Designing a nanobody against bacterial Cmr5

The surface covered by this nanobody was a largely helical patch of Cmr5, a protein associated with the bacterial CRISPR type III-B/RAMP module. Segments from near both ends of the chain met there, presenting aromatic and aliphatic side chains among charged ones.

Target sequence: MANKTLEQEIAKFAYEKVKNSSENDKRNFKKLPALIITNGLIPTLAYYKEERNIYEAISDWLKNKKLIEGDALNYLLNSHSETLRRATLEVLKLSEYLKRFSEIEGE

Starting nanobody: QVQLQESGGGLVQAGGSLRLSCAASGSTFSIRDAGWYRQAPGKQRELVAVILDDLAFYADSVKGRFTISRDNAKNTVYLQMDSLRPEDTAVYYCNARYRGSSGDQYWGQGTQVTVSS

Folding the sequences together gives this model.
């Protein structure tokens, strides 16, 4: 059974990040699910370290879910594998909504 | 070929209501996501509301006053606009993406909404 309250939370967060984002940010959001699937969460965070809006979208969501503290990349590099696994699943869910909203708003 | 047709626009007094409809023709696919956009003269087009599956999202300027909904059986998307203000005056456009349509989006021609003070 799908939890619509959790789906609403993720979608609302993604909408807020995308609605004020630049076209460059929207292009990056569209790539995000594939990058995570192909390379994993840690390499994806490292790749976007200088892309503040992309990095902060991921970091803010993970802080909201209480899966990290402080800097996302540093925390996850030093975390247990179960924390990294959960964080990766959460960011994959978020990334699909970030992509969908970017497709709607960036057309 | 899918075509979207907006209707329900018109002239209304401030504080009044209008219901916009966006109906699809030429498609057997259900709506994946859809949105309403508006453009006032001399301004950039802005998102008003979007519906992803059954989840609705709104621009801050219309939150609490507008409601987006859809009827999958009719392949129609609605925008209920209440407590209208002169600032809501614009051409309103609908946009939709359909399941199984290779992800292409489709736009309507627009419907004029004019709110007099």
């Amino acid at each position: 059974m799908a939890n619509k309250t959790l789906e609403q939370e993720i979608a609302k967060f993604a909408y807020e990040k995308v609605k004020n984002s630049s076209e460059n940010d929207k292009r990056n959001f569209k790539k995000l699910p594939a990058l995570i699937i192909t390379n994993g969460l840690i390499p994806t965070l490292a790749y976007y370290k200088e892309e503040r809006n992309i990095y902060e979208a991921i970091s803010d969501w993970l802080k909201n879910k209480k899966l990290i503290e402080g800097d996302a990349l540093n925390y996850l590099l030093n975390s247990h594998s179960e924390t990294l696994r959960r964080a990766t699943l959460e960011v994959l869910k978020l990334s699909e909504y970030l992509k969908r909203f970017s497709e709607i708003e960036g057309e | 070929q899918v075509q979207l047709q907006e209707s329900g626009g018109g002239l209304v007094q401030a504080g009044g209501s209008l219901r916009l409809s966006c109906a699809a023709s030429g498609s057997t696919f259900s709506i994946r996501d859809a949105g309403w956009y508006r453009q006032a003269p001399g301004k950039q087009r802005e998102l008003v509301a979007v519906i992803l599956d059954d989840l609705a999202f709104y621009a801050d300027s219309v939150k609490g006053r507008f409601t987006i909904s859809r009827d999958n059986a009719k392949n129609t998307v609605y925008l209920q606009m209440d407590s209208l203000r002169p600032e809501d005056t614009a051409v309103y456009y609908c946009n939709a993406r359909y399941r199984g349509s290779s992800g292409d989006q489709y736009w309507g021609q627009g419907t004029q909404v004019t709110v007099s003070s």

Residues are numbered sequentially along each chain, not by an antibody scheme. Of the binder's three variable loops, CDR2 lay across target Ala11, Tyr15, Tyr97 and Phe101, while CDR1 approached target Arg100 and Ile104, and CDR3 reached target Glu103. All structures were computed, and every outcome describes a predicted shift in binding rather than a measurement. Each mutant was made from, and compared with, the best design so far, called the incumbent. All replacements were in the binder.

1. With p.Tyr58Ser in CDR2 and p.Arg99Ser in CDR3, computed binding went up sharply. The backbone of binder Tyr58 had hydrogen-bonded to target Tyr15, which Ser58 only grazed; position 99 had no lasting contact before or after. Elsewhere, binder Leu55 gained contact with target Tyr97, binder Gln105 bonded to the backbone of target Glu103, and binder Leu52 left target Ile104. The benefit may have come from this resettling, but neither replacement could be credited alone. Both were carried forward.

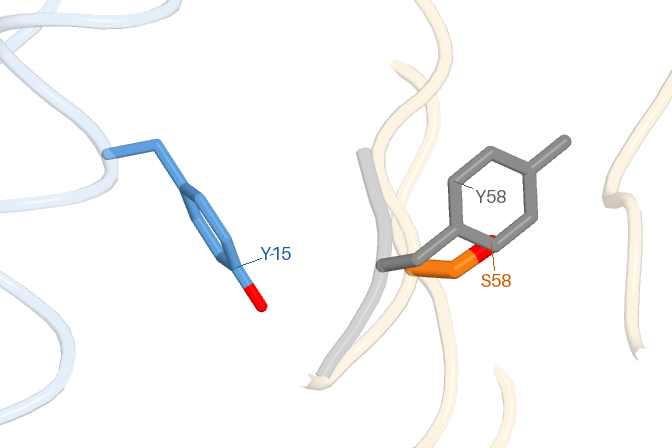
The p.Tyr58Ser replacement beside target Tyr15, with the old side chain gray, the new one orange and the target blue. Throughout, dashed lines are the polar contacts of just the one model drawn; a bond that most other predictions lack is treated as absent in the text.

2. Combining p.Leu52Phe and p.Phe57Thr in CDR2 made predicted affinity much lower. Binder Leu52 had rested against target Tyr97, Arg100 and Phe101, and binder Phe57 against target Ala11, Lys12, Tyr15 and Phe101. The mutant could not be placed reliably, so its contacts were unknown. Enlarging one side chain while shrinking the other plausibly spoiled the fit around target Phe101.

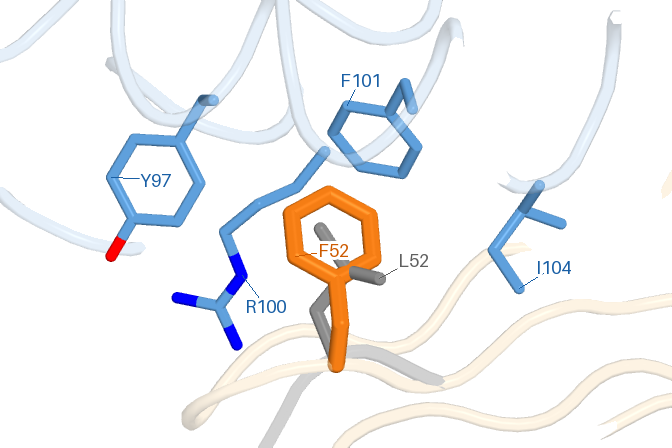
The p.Leu52Phe replacement, laid onto the incumbent's pose, with target Tyr97, Arg100, Phe101 and Ile104.

3. After p.Ser102Pro in CDR3, computed binding was essentially unchanged, and the incumbent stayed. Neither serine nor proline held a steady contact, although the backbone of binder Ser58 regained the hydrogen bond to target Tyr15. This part of the loop apparently tolerated proline's rigidity without profiting from it.

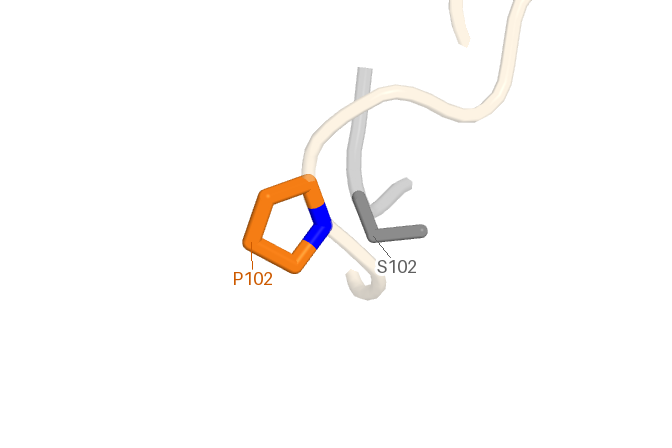
The p.Ser102Pro replacement, with no target residue near enough to draw.

4. For p.Asp53Phe with p.Phe57Leu, both in CDR2, the predicted effect was strongly negative. Binder Asp53 had formed a salt bridge with target Arg100, which an uncharged phenylalanine cannot do, and leucine at 57 offered no flat ring to target Tyr15 and Phe101. No dependable arrangement emerged, and either loss could have been responsible.

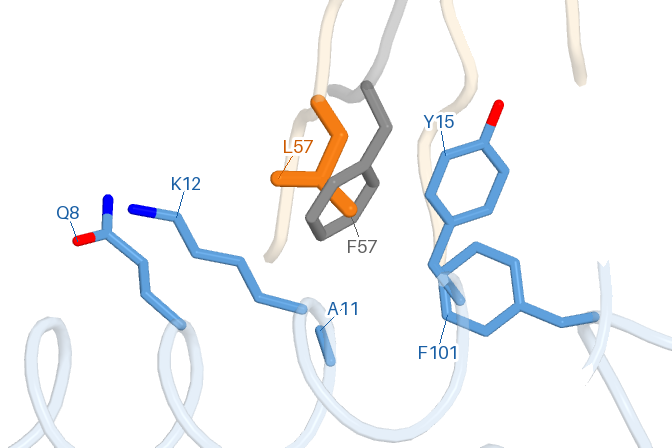
The p.Phe57Leu replacement among target Gln8, Ala11, Lys12, Tyr15 and Phe101.

5. The single CDR2 replacement p.Val50Met sent computed binding far down. Binder Val50 had nestled against target Tyr15, Phe101 and Ile104, whereas the mutant's position on the target was uncertain. Methionine is also hydrophobic, but longer and more flexible, which suggested that this spot had room only for a compact side chain.

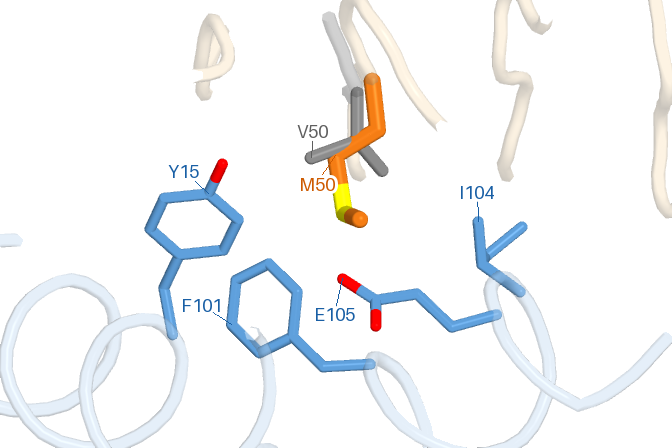
The p.Val50Met replacement with target Tyr15, Phe101, Ile104 and Glu105.

6. When p.Arg32Val in CDR1 accompanied p.Phe57Leu in CDR2, predicted affinity was far lower. Binder Arg32 had sat near the similarly charged target Arg100, so valine might have eased a repulsion, yet no trustworthy complex was obtained. Loss of the ring at 57, shared with mutant 4, was a reasonable suspect, although the effects were not separated.

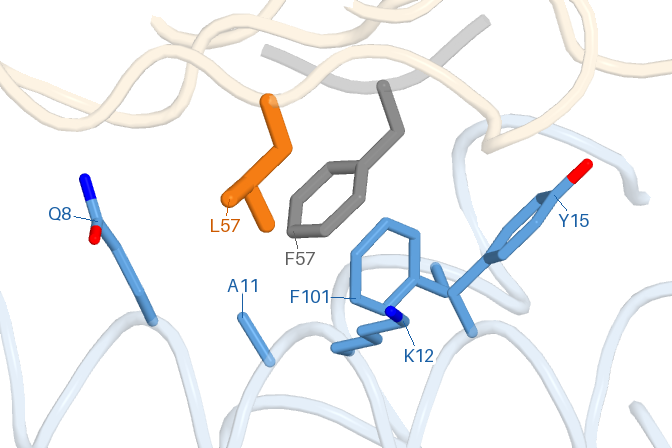
The p.Phe57Leu replacement facing target Gln8, Ala11, Lys12, Tyr15 and Phe101.

7. Together, p.Asp33Pro in CDR1 and p.Phe57Tyr in CDR2 had a large negative predicted effect. Binder Asp33 had made a salt bridge with target Arg100 and leaned on target Ile104. Proline removed that charge and constrained the backbone, while tyrosine added a hydroxyl to a closely surrounded ring. Either might explain why the binding geometry became uncertain.

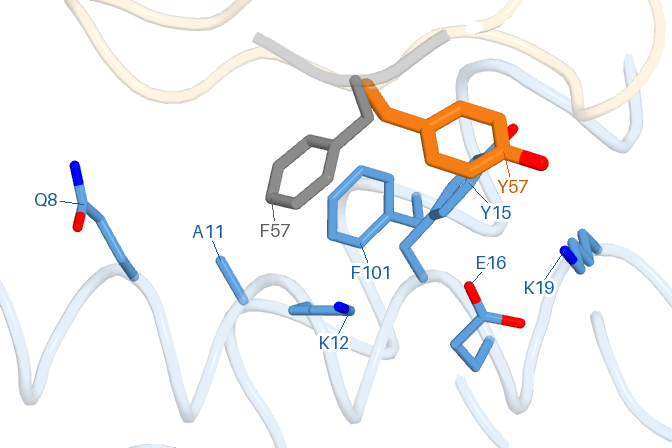
The p.Phe57Tyr replacement, superimposed on the incumbent's pose, with target residues including Lys12, Tyr15, Glu16 and Phe101.

8. With the CDR2 neighbours p.Phe57Trp and p.Ser58Asn, computed binding went down steeply. Binder Ser58 had only brushed target Tyr15, whereas Phe57 had lain at the heart of the interface. The mutant had no well-defined placement; perhaps tryptophan's double ring was too large for the space beside target Ala11 and Phe101, though asparagine may have contributed.

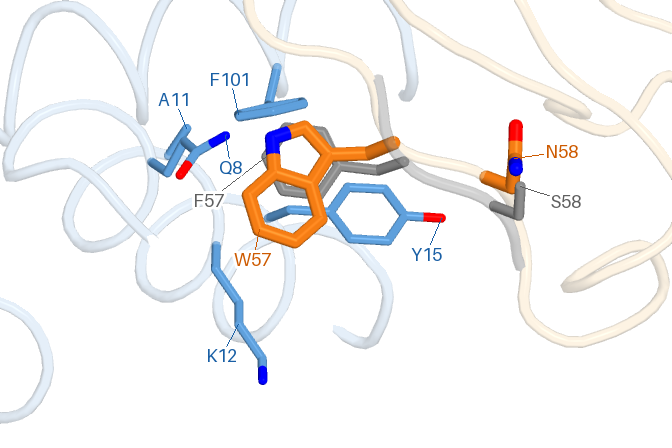
The p.Phe57Trp and p.Ser58Asn replacements with target Gln8, Ala11, Lys12, Tyr15 and Phe101.

9. The CDR2 pair p.Asp53Glu and p.Leu55Ile gave much lower predicted affinity. Binder Asp53 had paired with target Arg100, and binder Leu55 had lain against target Gln8 and Tyr97; the new contacts could not be established. Since charge and hydrophobicity were preserved, side-chain length or branching probably mattered at one or both sites.

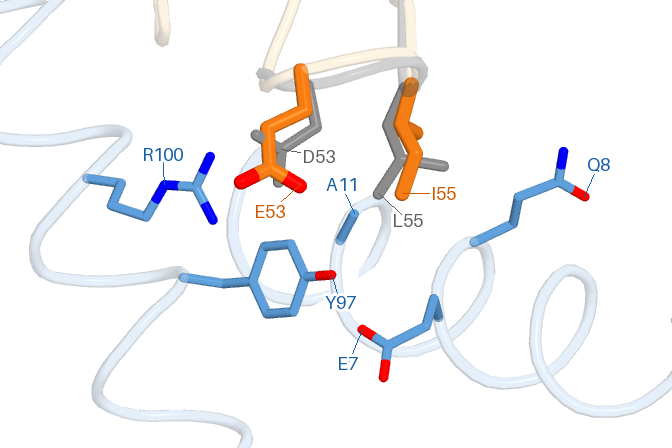
The p.Leu55Ile and p.Asp53Glu replacements with target Glu7, Gln8, Ala11, Tyr97 and Arg100.

10. Introducing p.Leu52Ala and p.Leu55Arg into CDR2 had a strongly negative predicted effect. Both leucines had touched target Tyr97, and without them no reliable complex was modelled. Alanine probably left a gap, while arginine brought a long, charged side chain into the neighbourhood of target Lys12 and Arg100.

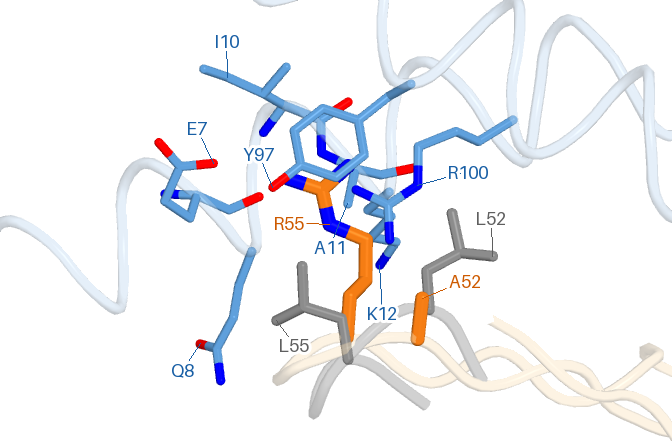
The p.Leu55Arg and p.Leu52Ala replacements, laid onto the incumbent's pose, with target residues including Gln8, Tyr97 and Arg100.

11. Under p.Ala34Leu in CDR1 and p.Leu55Gly in CDR2, computed binding went down greatly. Binder Ala34 had scarcely reached target Ile104, and leucine may have crowded its surroundings. Glycine removed the side chain that had met target Gln8 and Tyr97. The mutant's placement was too doubtful to distinguish these explanations.

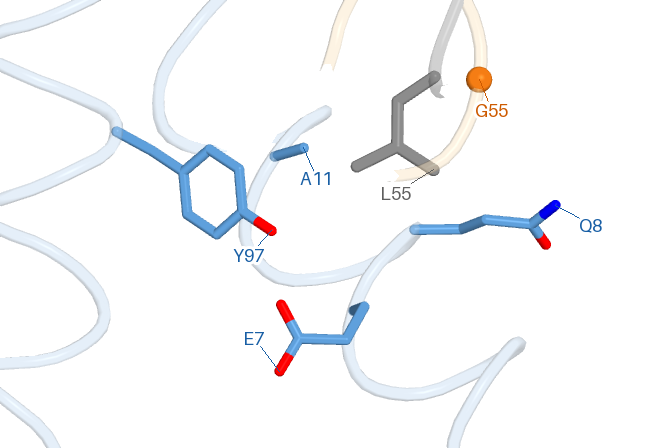
The p.Leu55Gly replacement, overlaid on the incumbent's pose, with target Glu7, Gln8, Ala11 and Tyr97.

12. On its own, p.Phe57Tyr in CDR2 left predicted affinity far lower. One added hydroxyl turned a defined fit against target Ala11, Lys12, Tyr15 and Phe101 into an uncertain one. The site presumably lacked either room or a hydrogen-bonding partner for it. This replacement could therefore have accounted for the outcome of mutant 7 without the proline.

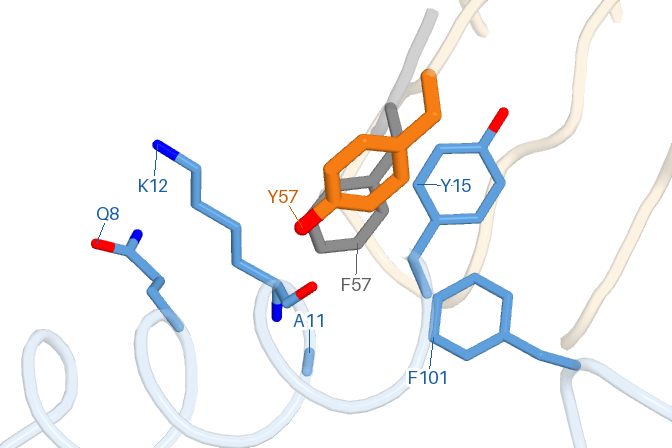
The p.Phe57Tyr replacement among target Gln8, Ala11, Lys12, Tyr15 and Phe101.

13. For p.Leu52Met plus p.Phe57Ile in CDR2, the predicted effect was large and negative. Both new side chains kept their predecessors' partners, and Met52 also reached target Ile104. However, binder Val50 parted from target Tyr15, and binder Gln105 lost its bond to the backbone of target Glu103. Touching the same residues apparently did not guarantee an equally good fit.

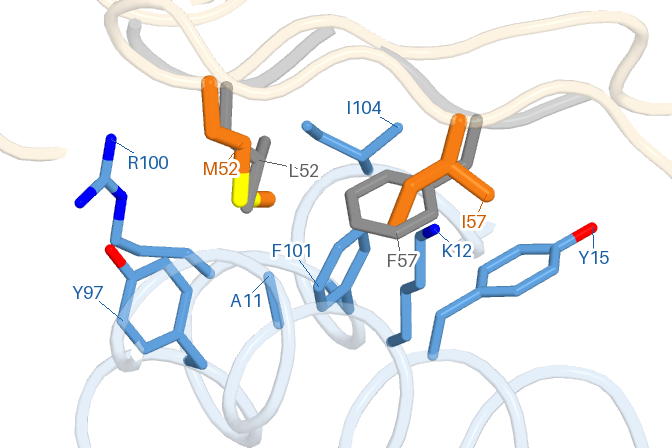
The p.Phe57Ile and p.Leu52Met replacements with target residues including Tyr15, Tyr97, Phe101 and Ile104.

14. With p.Ser58Leu in CDR2, computed binding went down. The backbone of Leu58 hydrogen-bonded to target Tyr15, which serine had merely skimmed, but binder Val50 lost its contact with that same tyrosine. Taken with mutant 1, this suggested that a small polar residue suited position 58 better than a bulky one.

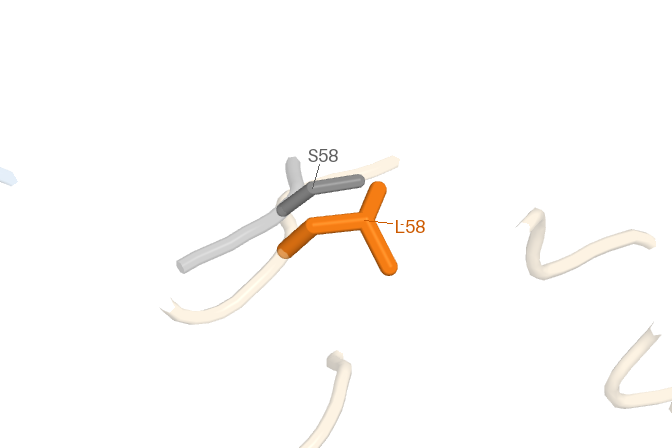
The p.Ser58Leu replacement, with no target residue close enough to be drawn.

15. With p.Gln105Thr in CDR3, predicted affinity was much higher, and the mutant became the incumbent. Binder Gln105 had hydrogen-bonded to the backbone of target Glu103; threonine made only glancing contact with target Glu103 and Ile104. Meanwhile, binder Asn95 bonded to the backbone of target Ile104, binder Arg32 settled against target Arg100, and the backbone of binder Ser58 bonded to target Tyr15, although binder Asp33 left target Ile104. The shorter side chain may have let the surrounding interface seat better.

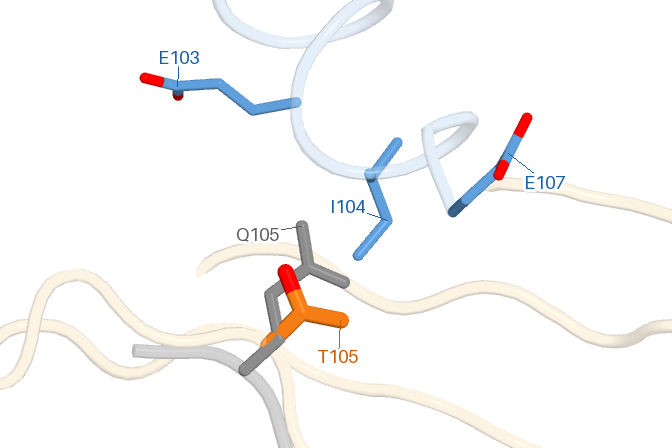
The p.Gln105Thr replacement near target Glu103, Ile104 and Glu107.

16. Pairing p.Asp53Tyr in CDR2 with p.Asn95Phe in CDR3 drove computed binding far down. Tyr53 still touched target Arg100 and Phe95 still touched target Ile104, but the salt bridge and the hydrogen bond were gone. Binder Val50 and Ser58 also lost their interactions with target Tyr15. In the framework, binder Tyr37 gained a bond to target Glu105, while binder Leu47 shifted from that residue to target Tyr15 and Phe101. These gains seemingly could not repay the losses.

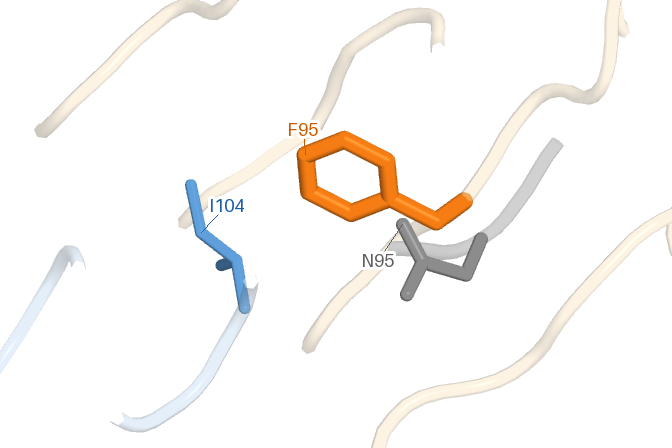
The p.Asn95Phe replacement beside target Ile104.

17. The CDR2 replacements p.Leu55Gly and p.Ala59Pro had a heavily negative predicted effect. Binder Leu55 had covered target Glu7, Gln8 and Tyr97, while binder Ala59 had hardly met target Tyr15. No convincing placement remained. Losing leucine was a plausible cause, as in mutant 11, but proline could also have distorted the backbone.

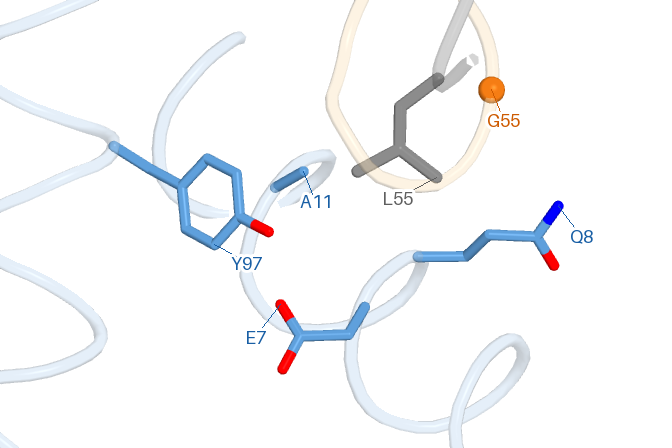
The p.Leu55Gly replacement, set onto the incumbent's pose, with target Glu7, Gln8, Ala11 and Tyr97.

18. After p.Asp33Glu in CDR1, predicted affinity was much lower. Glutamate kept the salt bridge to target Arg100 and added contact with target Ile104, while binder Arg32 stopped resting against target Arg100. The longer acid may have disturbed the arrangement there, though the contacts hardly explained so large a drop.

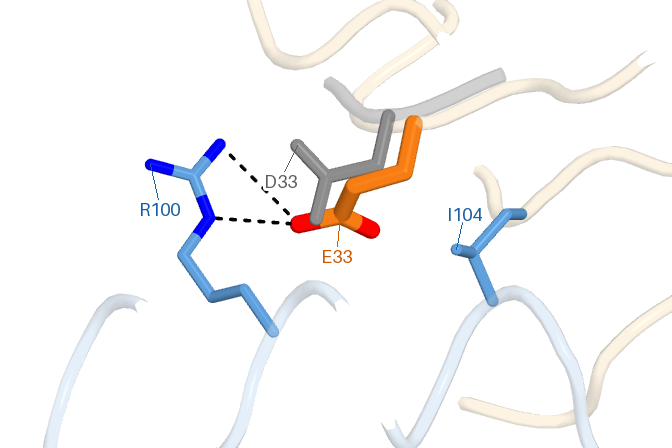
The p.Asp33Glu replacement with target Arg100 and Ile104.

19. For p.Tyr98Leu with p.Asp104Ile, both in CDR3, the predicted effect was positive, and both were kept. Neither binder position steadily touched the target before or after, and binder Val50 lost contact with target Ile104, so the contacts did not explain the gain. A change in loop shape or charge was possible, with neither replacement tested alone.

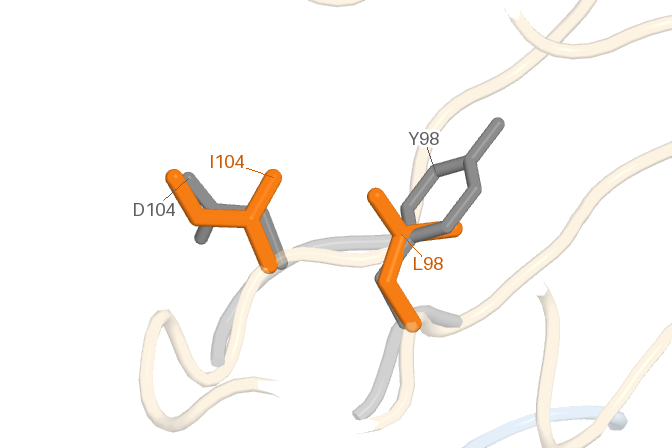
The p.Tyr98Leu and p.Asp104Ile replacements, with no target residue within drawing range.

The best design overall was mutant 19, carrying p.Tyr58Ser, p.Tyr98Leu, p.Arg99Ser, p.Asp104Ile and p.Gln105Thr. Its predicted affinity was far higher than that of the starting nanobody, and its interface was modelled with confidence.

Final nanobody: QVQLQESGGGLVQAGGSLRLSCAASGSTFSIRDAGWYRQAPGKQRELVAVILDDLAFSADSVKGRFTISRDNAKNTVYLQMDSLRPEDTAVYYCNARLSGSSGITYWGQGTQVTVSS

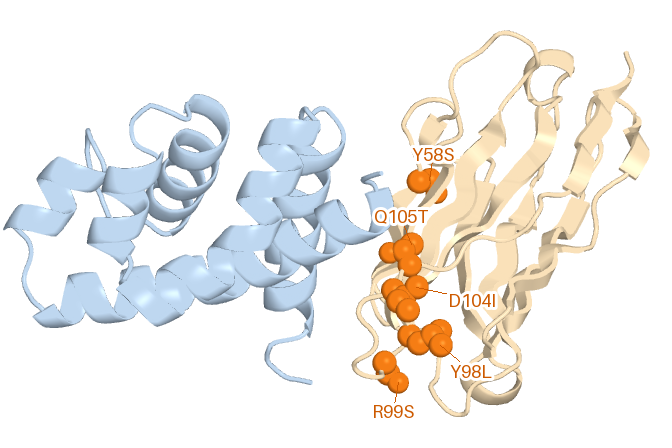
The whole final complex, with the target pale blue, the binder pale orange and side chains differing from the start as orange spheres.

For this target, the predictions favored a closely fitted hydrophobic CDR2: compact Val50 against target Tyr15 and Phe101, Leu52 and Leu55 around target Tyr97, and an unsubstituted Phe57 ring among target Ala11, Lys12, Tyr15 and Phe101. Around this core they favored short acids, binder Asp33 and Asp53, paired with target Arg100, and binder Asn95 bonded to the backbone of target Ile104. Single replacements supported the preferences at 33, 50 and 57; those at 52, 53, 55 and 95 rested on paired changes. Salt bridges from binder Asp60 to target Lys19 and binder Arg97 to target Glu103 were present but untested.

The predictions argued against resizing the core side chains, even conservatively, adding a hydroxyl at 57, or trading polar partners for aromatic bulk. They favored keeping that core intact and adjusting its margins, with small polar residues such as serine at binder position 58 and threonine at 105.